The target is an S-protein homolog from Handroanthus impetiginosus.

Target sequence: MAHILKKSVLFFLLYQFFFLQPMAKKCFLTDRFEVHVLNALPPNSPPLFAHCASGDDDLGNRTLSYPNQEFHWSFCESILHNTFFFCTLSWGPKHTYLIAYKSGWNSKCPSFVCTFAAKTDGIYFSGEIPVALKKVINW

Starting minibinder sequence: DREEEQLIEALIRRLKKQNERLDEIMKEAEAMGSGDDNEEQFEELMKEMKEMKRENEEIIKALEEEL

Computed backbone of the complex, before any changes:
Amino acid sequence: MAHILKKSVLFFLLYQFFFLQPMAKKCFLTDRFEVHVLNALPPNSPPLFAHCASGDDDLGNRTLSYPNQEFHWSFCESILHNTFFFCTLSWGPKHTYLIAYKSGWNSKCPSFVCTFAAKTDGIYFSGEIPVALKKVINW
Amino acid sequence: DREEEQLIEALIRRLKKQNERLDEIMKEAEAMGSGDDNEEQFEELMKEMKEMKRENEEIIKALEEEL
């Protein structure tokens, strides 16, 4: 069956499914991951600013003004193992850099959900549900 | 086949675009600089992006050999 299919049709289908896939409920041949960035700062804190992007997508500037406010996105892991997302986070005079996802992170996020929470002393992470935050980054 | 070559060329263009974006991200990070408490985080970010770039270049070379 695969030996009869023309190579160009096969490569086109792979390209559509692995590189240009929309934000879908299901992924073809790869896992779907979801990443959350959460404002876990106290009430009346300055806004949390976040800018997240991958090599393919710029998710834009996000402002999280209130406690427990969040944003999230989902994606399909690339079959080429070259998926990553990075974020810059700013809170008042503080800033940091964050790798929000990298290929191979099914070990760090066994639930397929990676959660980052900004707190007063740094960035906390959980790869499980229910969320169990541990500090990973200082401001 | 012409259709296969077009797909391979599109993949190469996408990977080159990813590398251009990685260069932009690295330039942005250098302009922000490292603070006292995030120097290790900065170096790790730079290392990861440089490695991703090298991996993309290896994939590009392999794809170019298929043309």

All structures and outcomes described here are computed rather than measured, so real binding may differ.

What happens with R14D/M52L in the starting binder, where R14 forms a salt bridge with target D56 and M52 rests against target F84?

Result: Computed binding is about unchanged, so the starting design remains the parent sequence, the best so far and the basis for the next mutant. This mutant cannot be placed reliably on the target, leaving no contacts to interpret.

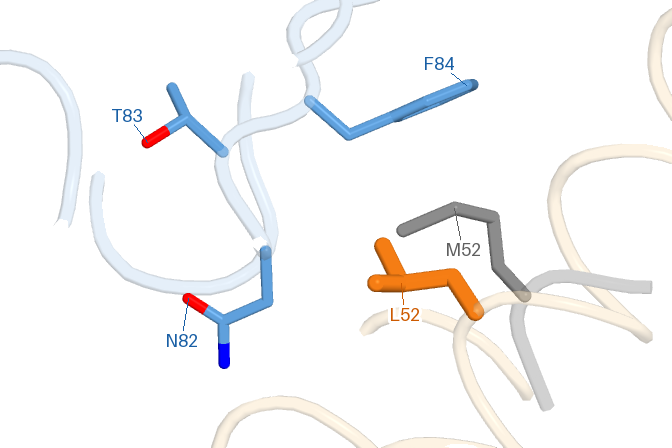
M52L is shown near target N82, T83 and F84, with the old side chain gray, the new one orange and target residues blue. Throughout, dashed lines are the polar contacts of just the one model drawn; the text counts only contacts that most of the models share.

Binder G33, in the loop between the two helices, only grazes target H95 and Y97. What does G33H do?

Result: The mutation is predicted to stabilize the complex and is kept. H33 lies against target Y97 and hydrogen bonds to it, probably giving the loop an anchor that glycine cannot supply. The binder also shifts, and its first helix gains contacts with target L10, L14 and F17.

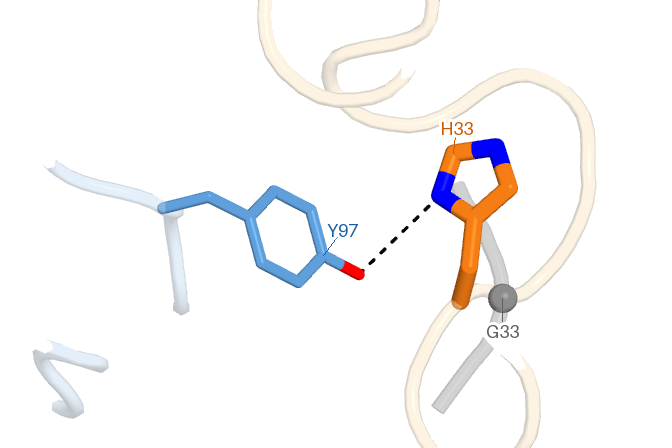
G33H is shown beside target Y97.

In the binder's first helix, L7 touches target L14. How does L7F fare?

Result: The mutation is predicted to be harmless but brings no gain, and it is not kept. F7 meets target Y15 instead, while other contacts disappear, including a salt bridge from binder E66 to target K6. These changes may offset one another.

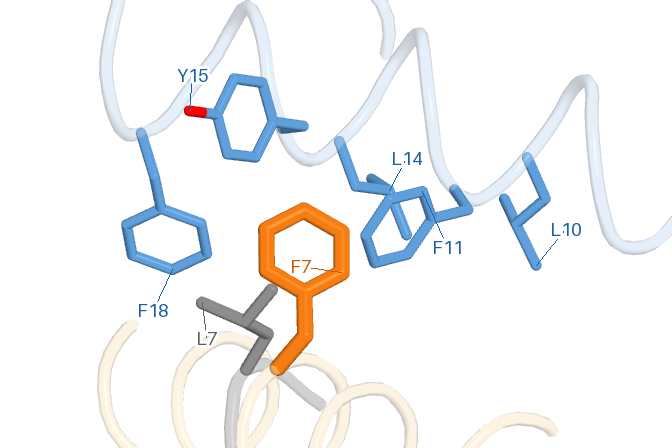
L7F is shown among target L10, F11, L14, Y15 and F18.

Binder E55, in the second helix, scarcely reaches target H81. What follows from reversing its charge with E55K?

Result: Computed binding goes up, and K55 joins the parent sequence. The lysine lies along target H81 and hydrogen bonds to its backbone. A likely reason is that lysine can donate a hydrogen bond to a backbone carbonyl, which charged glutamate cannot.

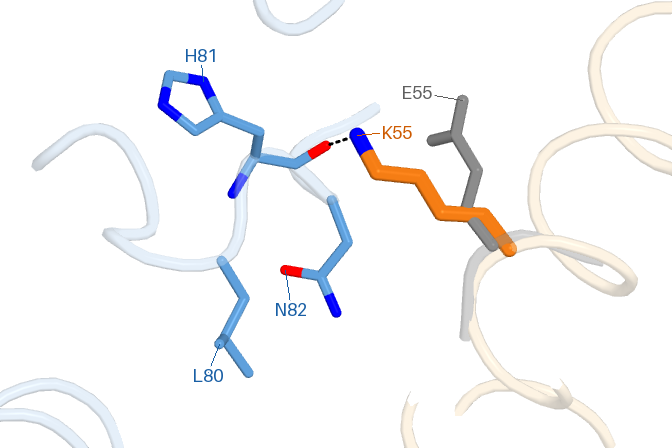
E55K is shown with target L80, H81 and N82.

Binder M49 sits in the second helix against target F84. What is the effect of M49F?

Result: This mutant is predicted to bind more weakly and is set aside. F49 contacts target F86 instead, binder L45 leaves target F84, and binder N38 loses its hold on target H95 and T96. In these surroundings, the rigid ring may be harder to accommodate than flexible methionine.

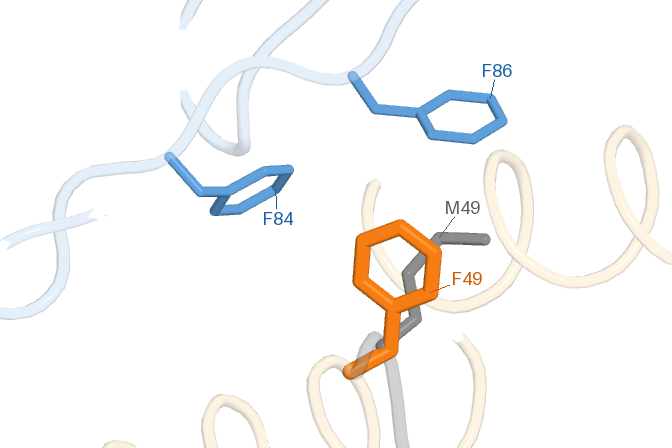
M49F is shown beside target F84 and F86.

Farther along that helix, binder N56 hydrogen bonds to target N82, and binder I59 touches target L80. How does N56M/I59M compare with the parent sequence?

Result: The pair is predicted to destabilize the complex greatly and is dropped. M56 makes little contact with target N82, although M59 reaches both target L80 and N82. The lost hydrogen bond is a plausible cause, but this mutant cannot separate the two mutations.

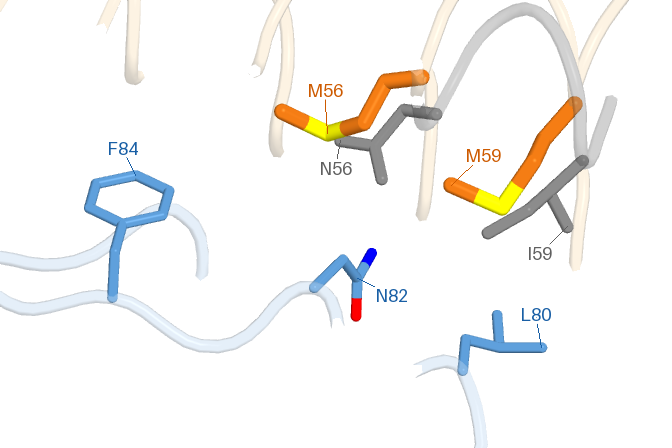
N56M/I59M is shown with target L80, N82 and F84.

Binder L45, in the second helix, nestles among target F84, F86 and Y97. What comes of L45N?

Result: The change is computed to be unfavorable, so L45 stays. N45 hydrogen bonds to target Y97 and touches target I99, but leaves both phenylalanines. The binder shifts, breaking its loop's hydrogen bonds to target H95 and Y97. A polar amide seems a poor substitute for leucine on this aromatic surface.

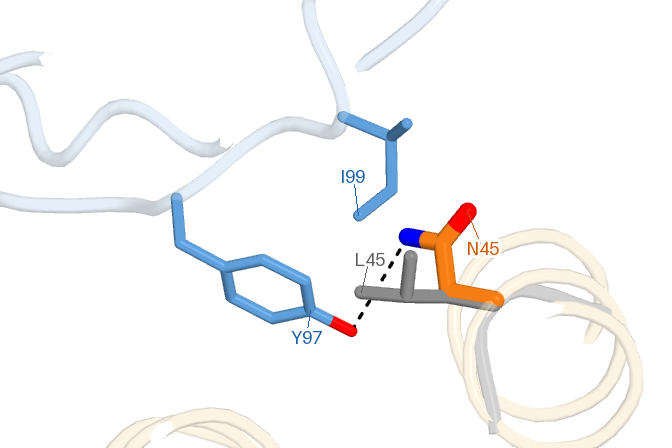
L45N is shown near target Y97 and I99, with the old binder laid onto the new pose.

What does N56Y do, replacing the binder asparagine that hydrogen bonds to target N82?

Result: Computed binding goes down sharply, and the parent sequence stands. Y56 touches target N82 without the hydrogen bond, and binder I59 loses contact with target L80. Since both methionine and tyrosine give up this bond, the site appears to need the size and bonding geometry of asparagine.

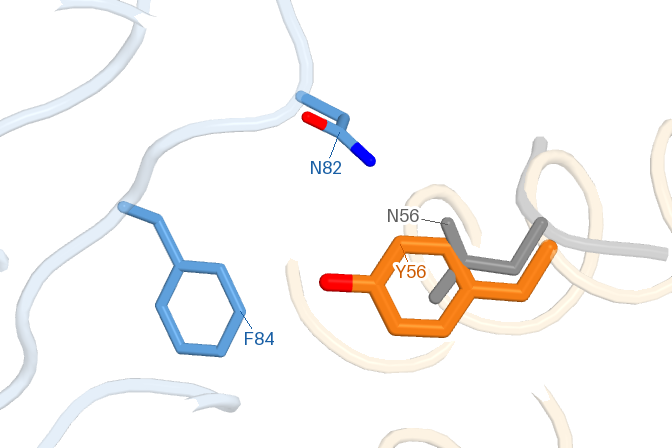
N56Y is shown beside target N82 and F84.

Binder I25, in the first helix, leans on target F86. How does I25S affect the complex?

Result: The mutant is predicted to bind far more tightly and becomes the parent sequence. S25 still touches target F86, which binder M49 now reaches too, and binder R21 moves its hydrogen bond from the backbone of target S54 to that of D56. A smaller side chain may let the helices settle better, though the contacts do not fully explain so large a gain.

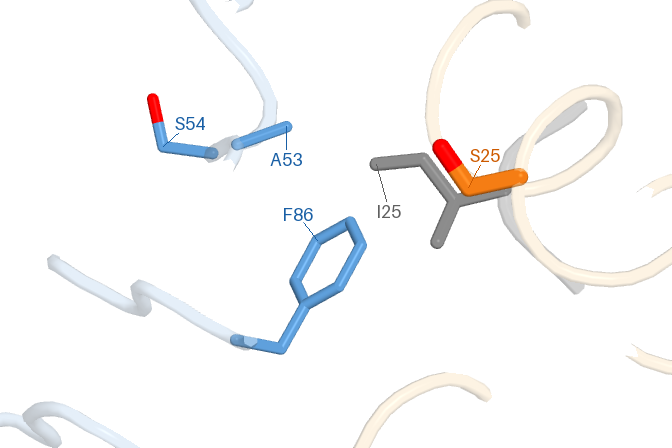
I25S is shown with target A53, S54 and F86.

With S25 in place, binder M49 touches both target F84 and F86. What does M49F do in this setting?

Result: This time it is computed to be neutral, and M49 is retained. F49 contacts the same two target rings. Because the mutation is unfavorable with binder I25, the smaller serine may leave room for the phenylalanine, an example of one position's tolerance depending on another.

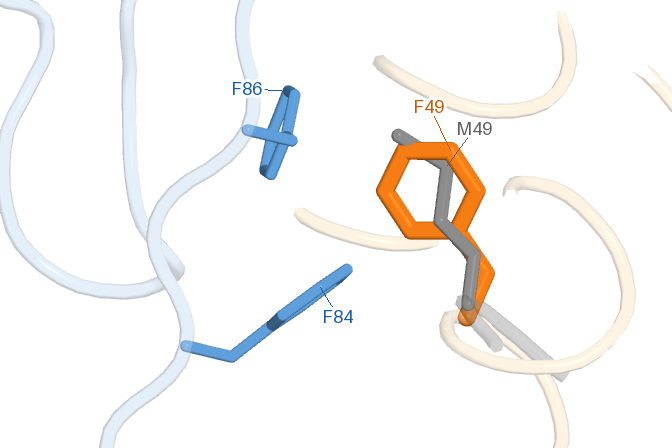
M49F is shown with target F84 and F86.

In the binder's second helix, E44 brushes target I99, while binder L45 rests on target F86 and Y97. What is expected of E44L/L45E?

Result: The pair is predicted to be harmful and is discarded. L44 finds no lasting contact. E45 moves to target L98 and I99, hydrogen bonding to the latter's backbone, and binder H33 loses its bond to target Y97. As with L45N, removing leucine from the aromatic patch may be the cost, although E44L could contribute.

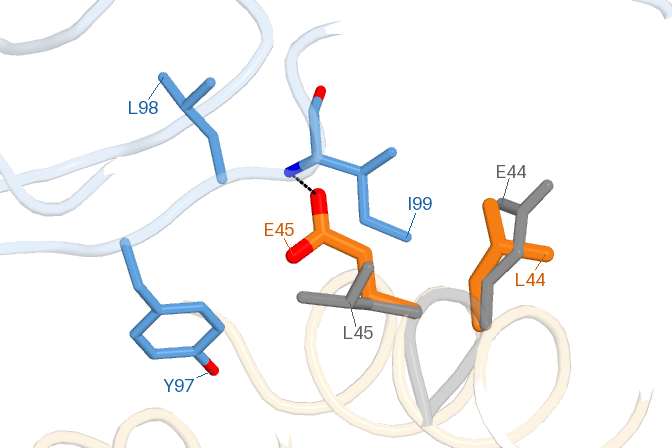
E44L/L45E is shown near target Y97, L98 and I99, with the old binder laid onto the new pose.

Binder L7 still contacts target L14. How does L7F behave in the current parent sequence?

Result: Computed binding again holds about level, and L7 stays. F7 touches target F11 and L14, but binder L11 loses target L14, and binder R14 loses a hydrogen bond to the backbone of target F17. The larger ring seems only to redistribute contacts.

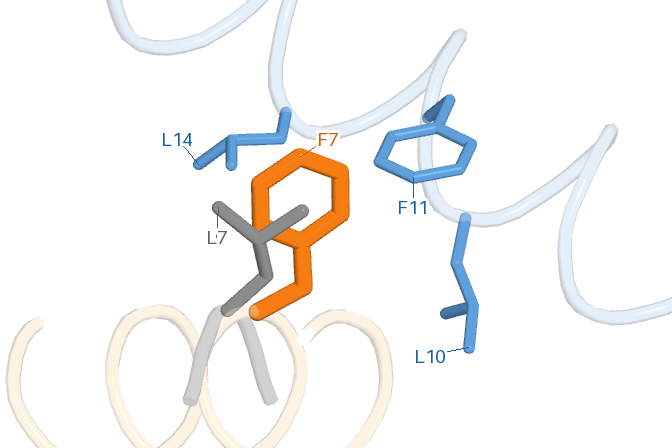
L7F is shown beside target L10, F11 and L14.

In the binder's loop, N38 hydrogen bonds to the backbone of target H95 and touches target T96. What happens with N38Y?

Result: The mutation is predicted to destabilize the complex and is rejected. Y38 spreads across target H95, T96, Y97 and W139 but lacks the hydrogen bond, and the first helix loses contacts with target F17 and F18. Broader contact apparently does not make up for a well-placed polar bond.

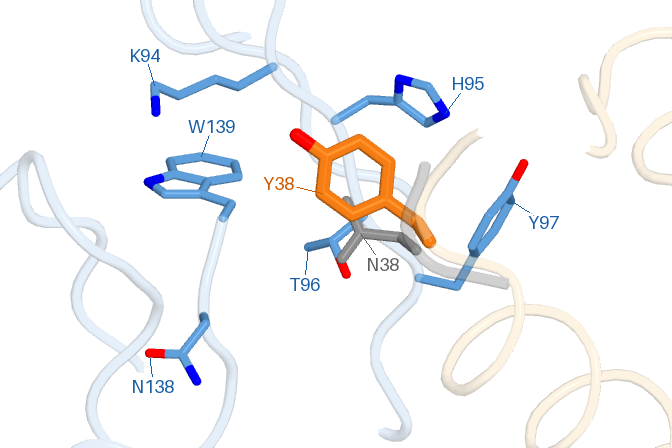
N38Y is shown among target residues including H95, T96, Y97 and W139.

Binder L22, in the first helix, lies against target G55. Does L22M make a difference?

Result: The mutant is predicted to bind about as tightly as the parent sequence, which is retained. M22 has no consistent partner on the target, while binder L45 regains target F84. The leucine's contact may be worth little, or its loss may be compensated.

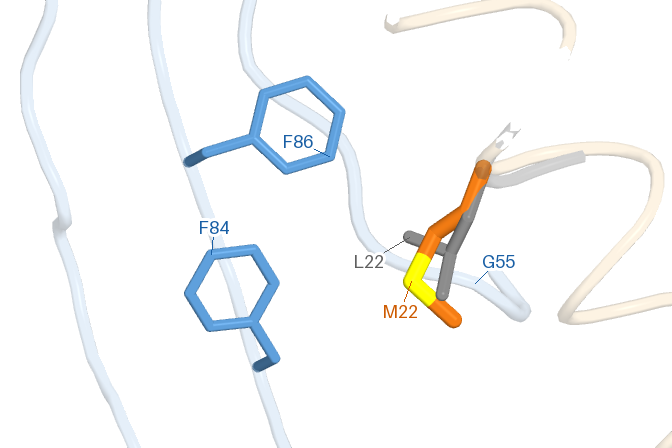
L22M is shown with target G55, F84 and F86.

Binder L22 touches target G55, whereas binder L63, near the end of the second helix, has no stable target contact. How does L22Y/L63F fare?

Result: Together the mutations are predicted to be helpful, and both are carried forward. Y22 spans target G55, F84 and F86, and F63 reaches target L10. Binder L45 gains contact with target F84 as binder M49 loses it. Both new rings plausibly cover more hydrophobic surface, but neither can be credited alone.

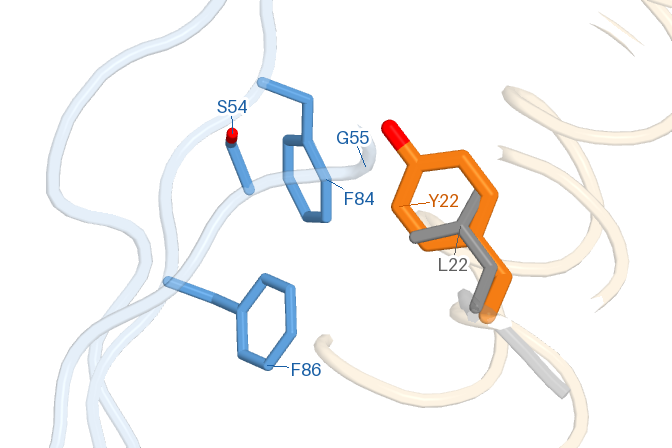
L22Y is shown with target S54, G55, F84 and F86.

Binder E48, in the second helix, touches target F84 and I99 and forms a salt bridge with target K102. What does removing its side chain with E48G do?

Result: The mutation is predicted to be harmless, with no advantage, and is not adopted. G48 only skims target F84. However, binder E51 takes over the salt bridge and binder M49 regains target F84, which probably cushions the loss.

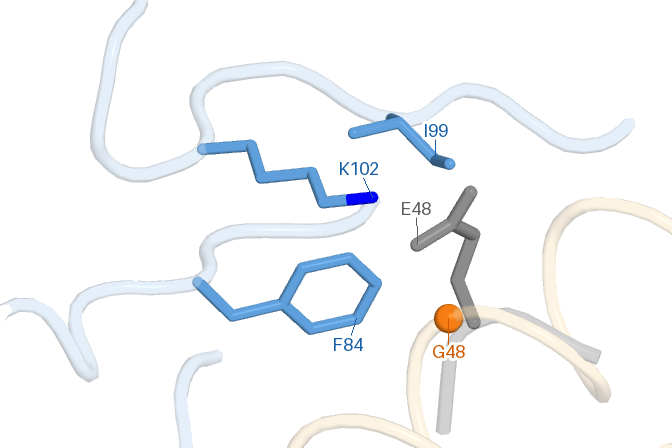
E48G is shown near target F84, I99 and K102.

The best design overall carries L22Y/I25S/G33H/E55K/L63F and is predicted to bind far more tightly than the starting binder.

Final sequence: DREEEQLIEALIRRLKKQNERYDESMKEAEAMHSGDDNEEQFEELMKEMKEMKRKNEEIIKAFEEEL

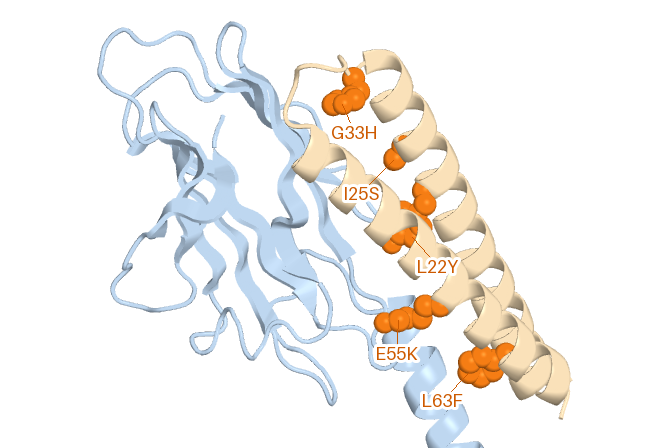
The whole final complex is shown with the target pale blue, the binder pale orange and the side chains that differ from the start as orange spheres.

For this target, the predictions favor a binder that covers the aromatic patch of target F84, F86 and Y97 with largely hydrophobic side chains while avoiding crowding. Binder F42, L45, M49 and M52 supply that cover, and a small serine is much preferred to isoleucine at position 25. Aromatic residues at binder positions 22 and 63 are favored as a pair, one on this patch and the other on target L10. Binder L7 and L11 add hydrophobic contact along the target's helix.

Around this core, the predictions favor well-placed hydrogen bonds: binder H33 to target Y97, binder N38 to the backbone of target H95, binder K55 to the backbone of target H81, and especially binder N56 to target N82. Binder R14, Q18 and R21 gather around target D56, though their individual worth is not established.

The predictions argue against polar or charged residues at binder position 45, bulky replacements for N38 or N56, and phenylalanine at 49 while 25 is isoleucine. They show no benefit from phenylalanine at binder position 7 and little need for the side chain of E48.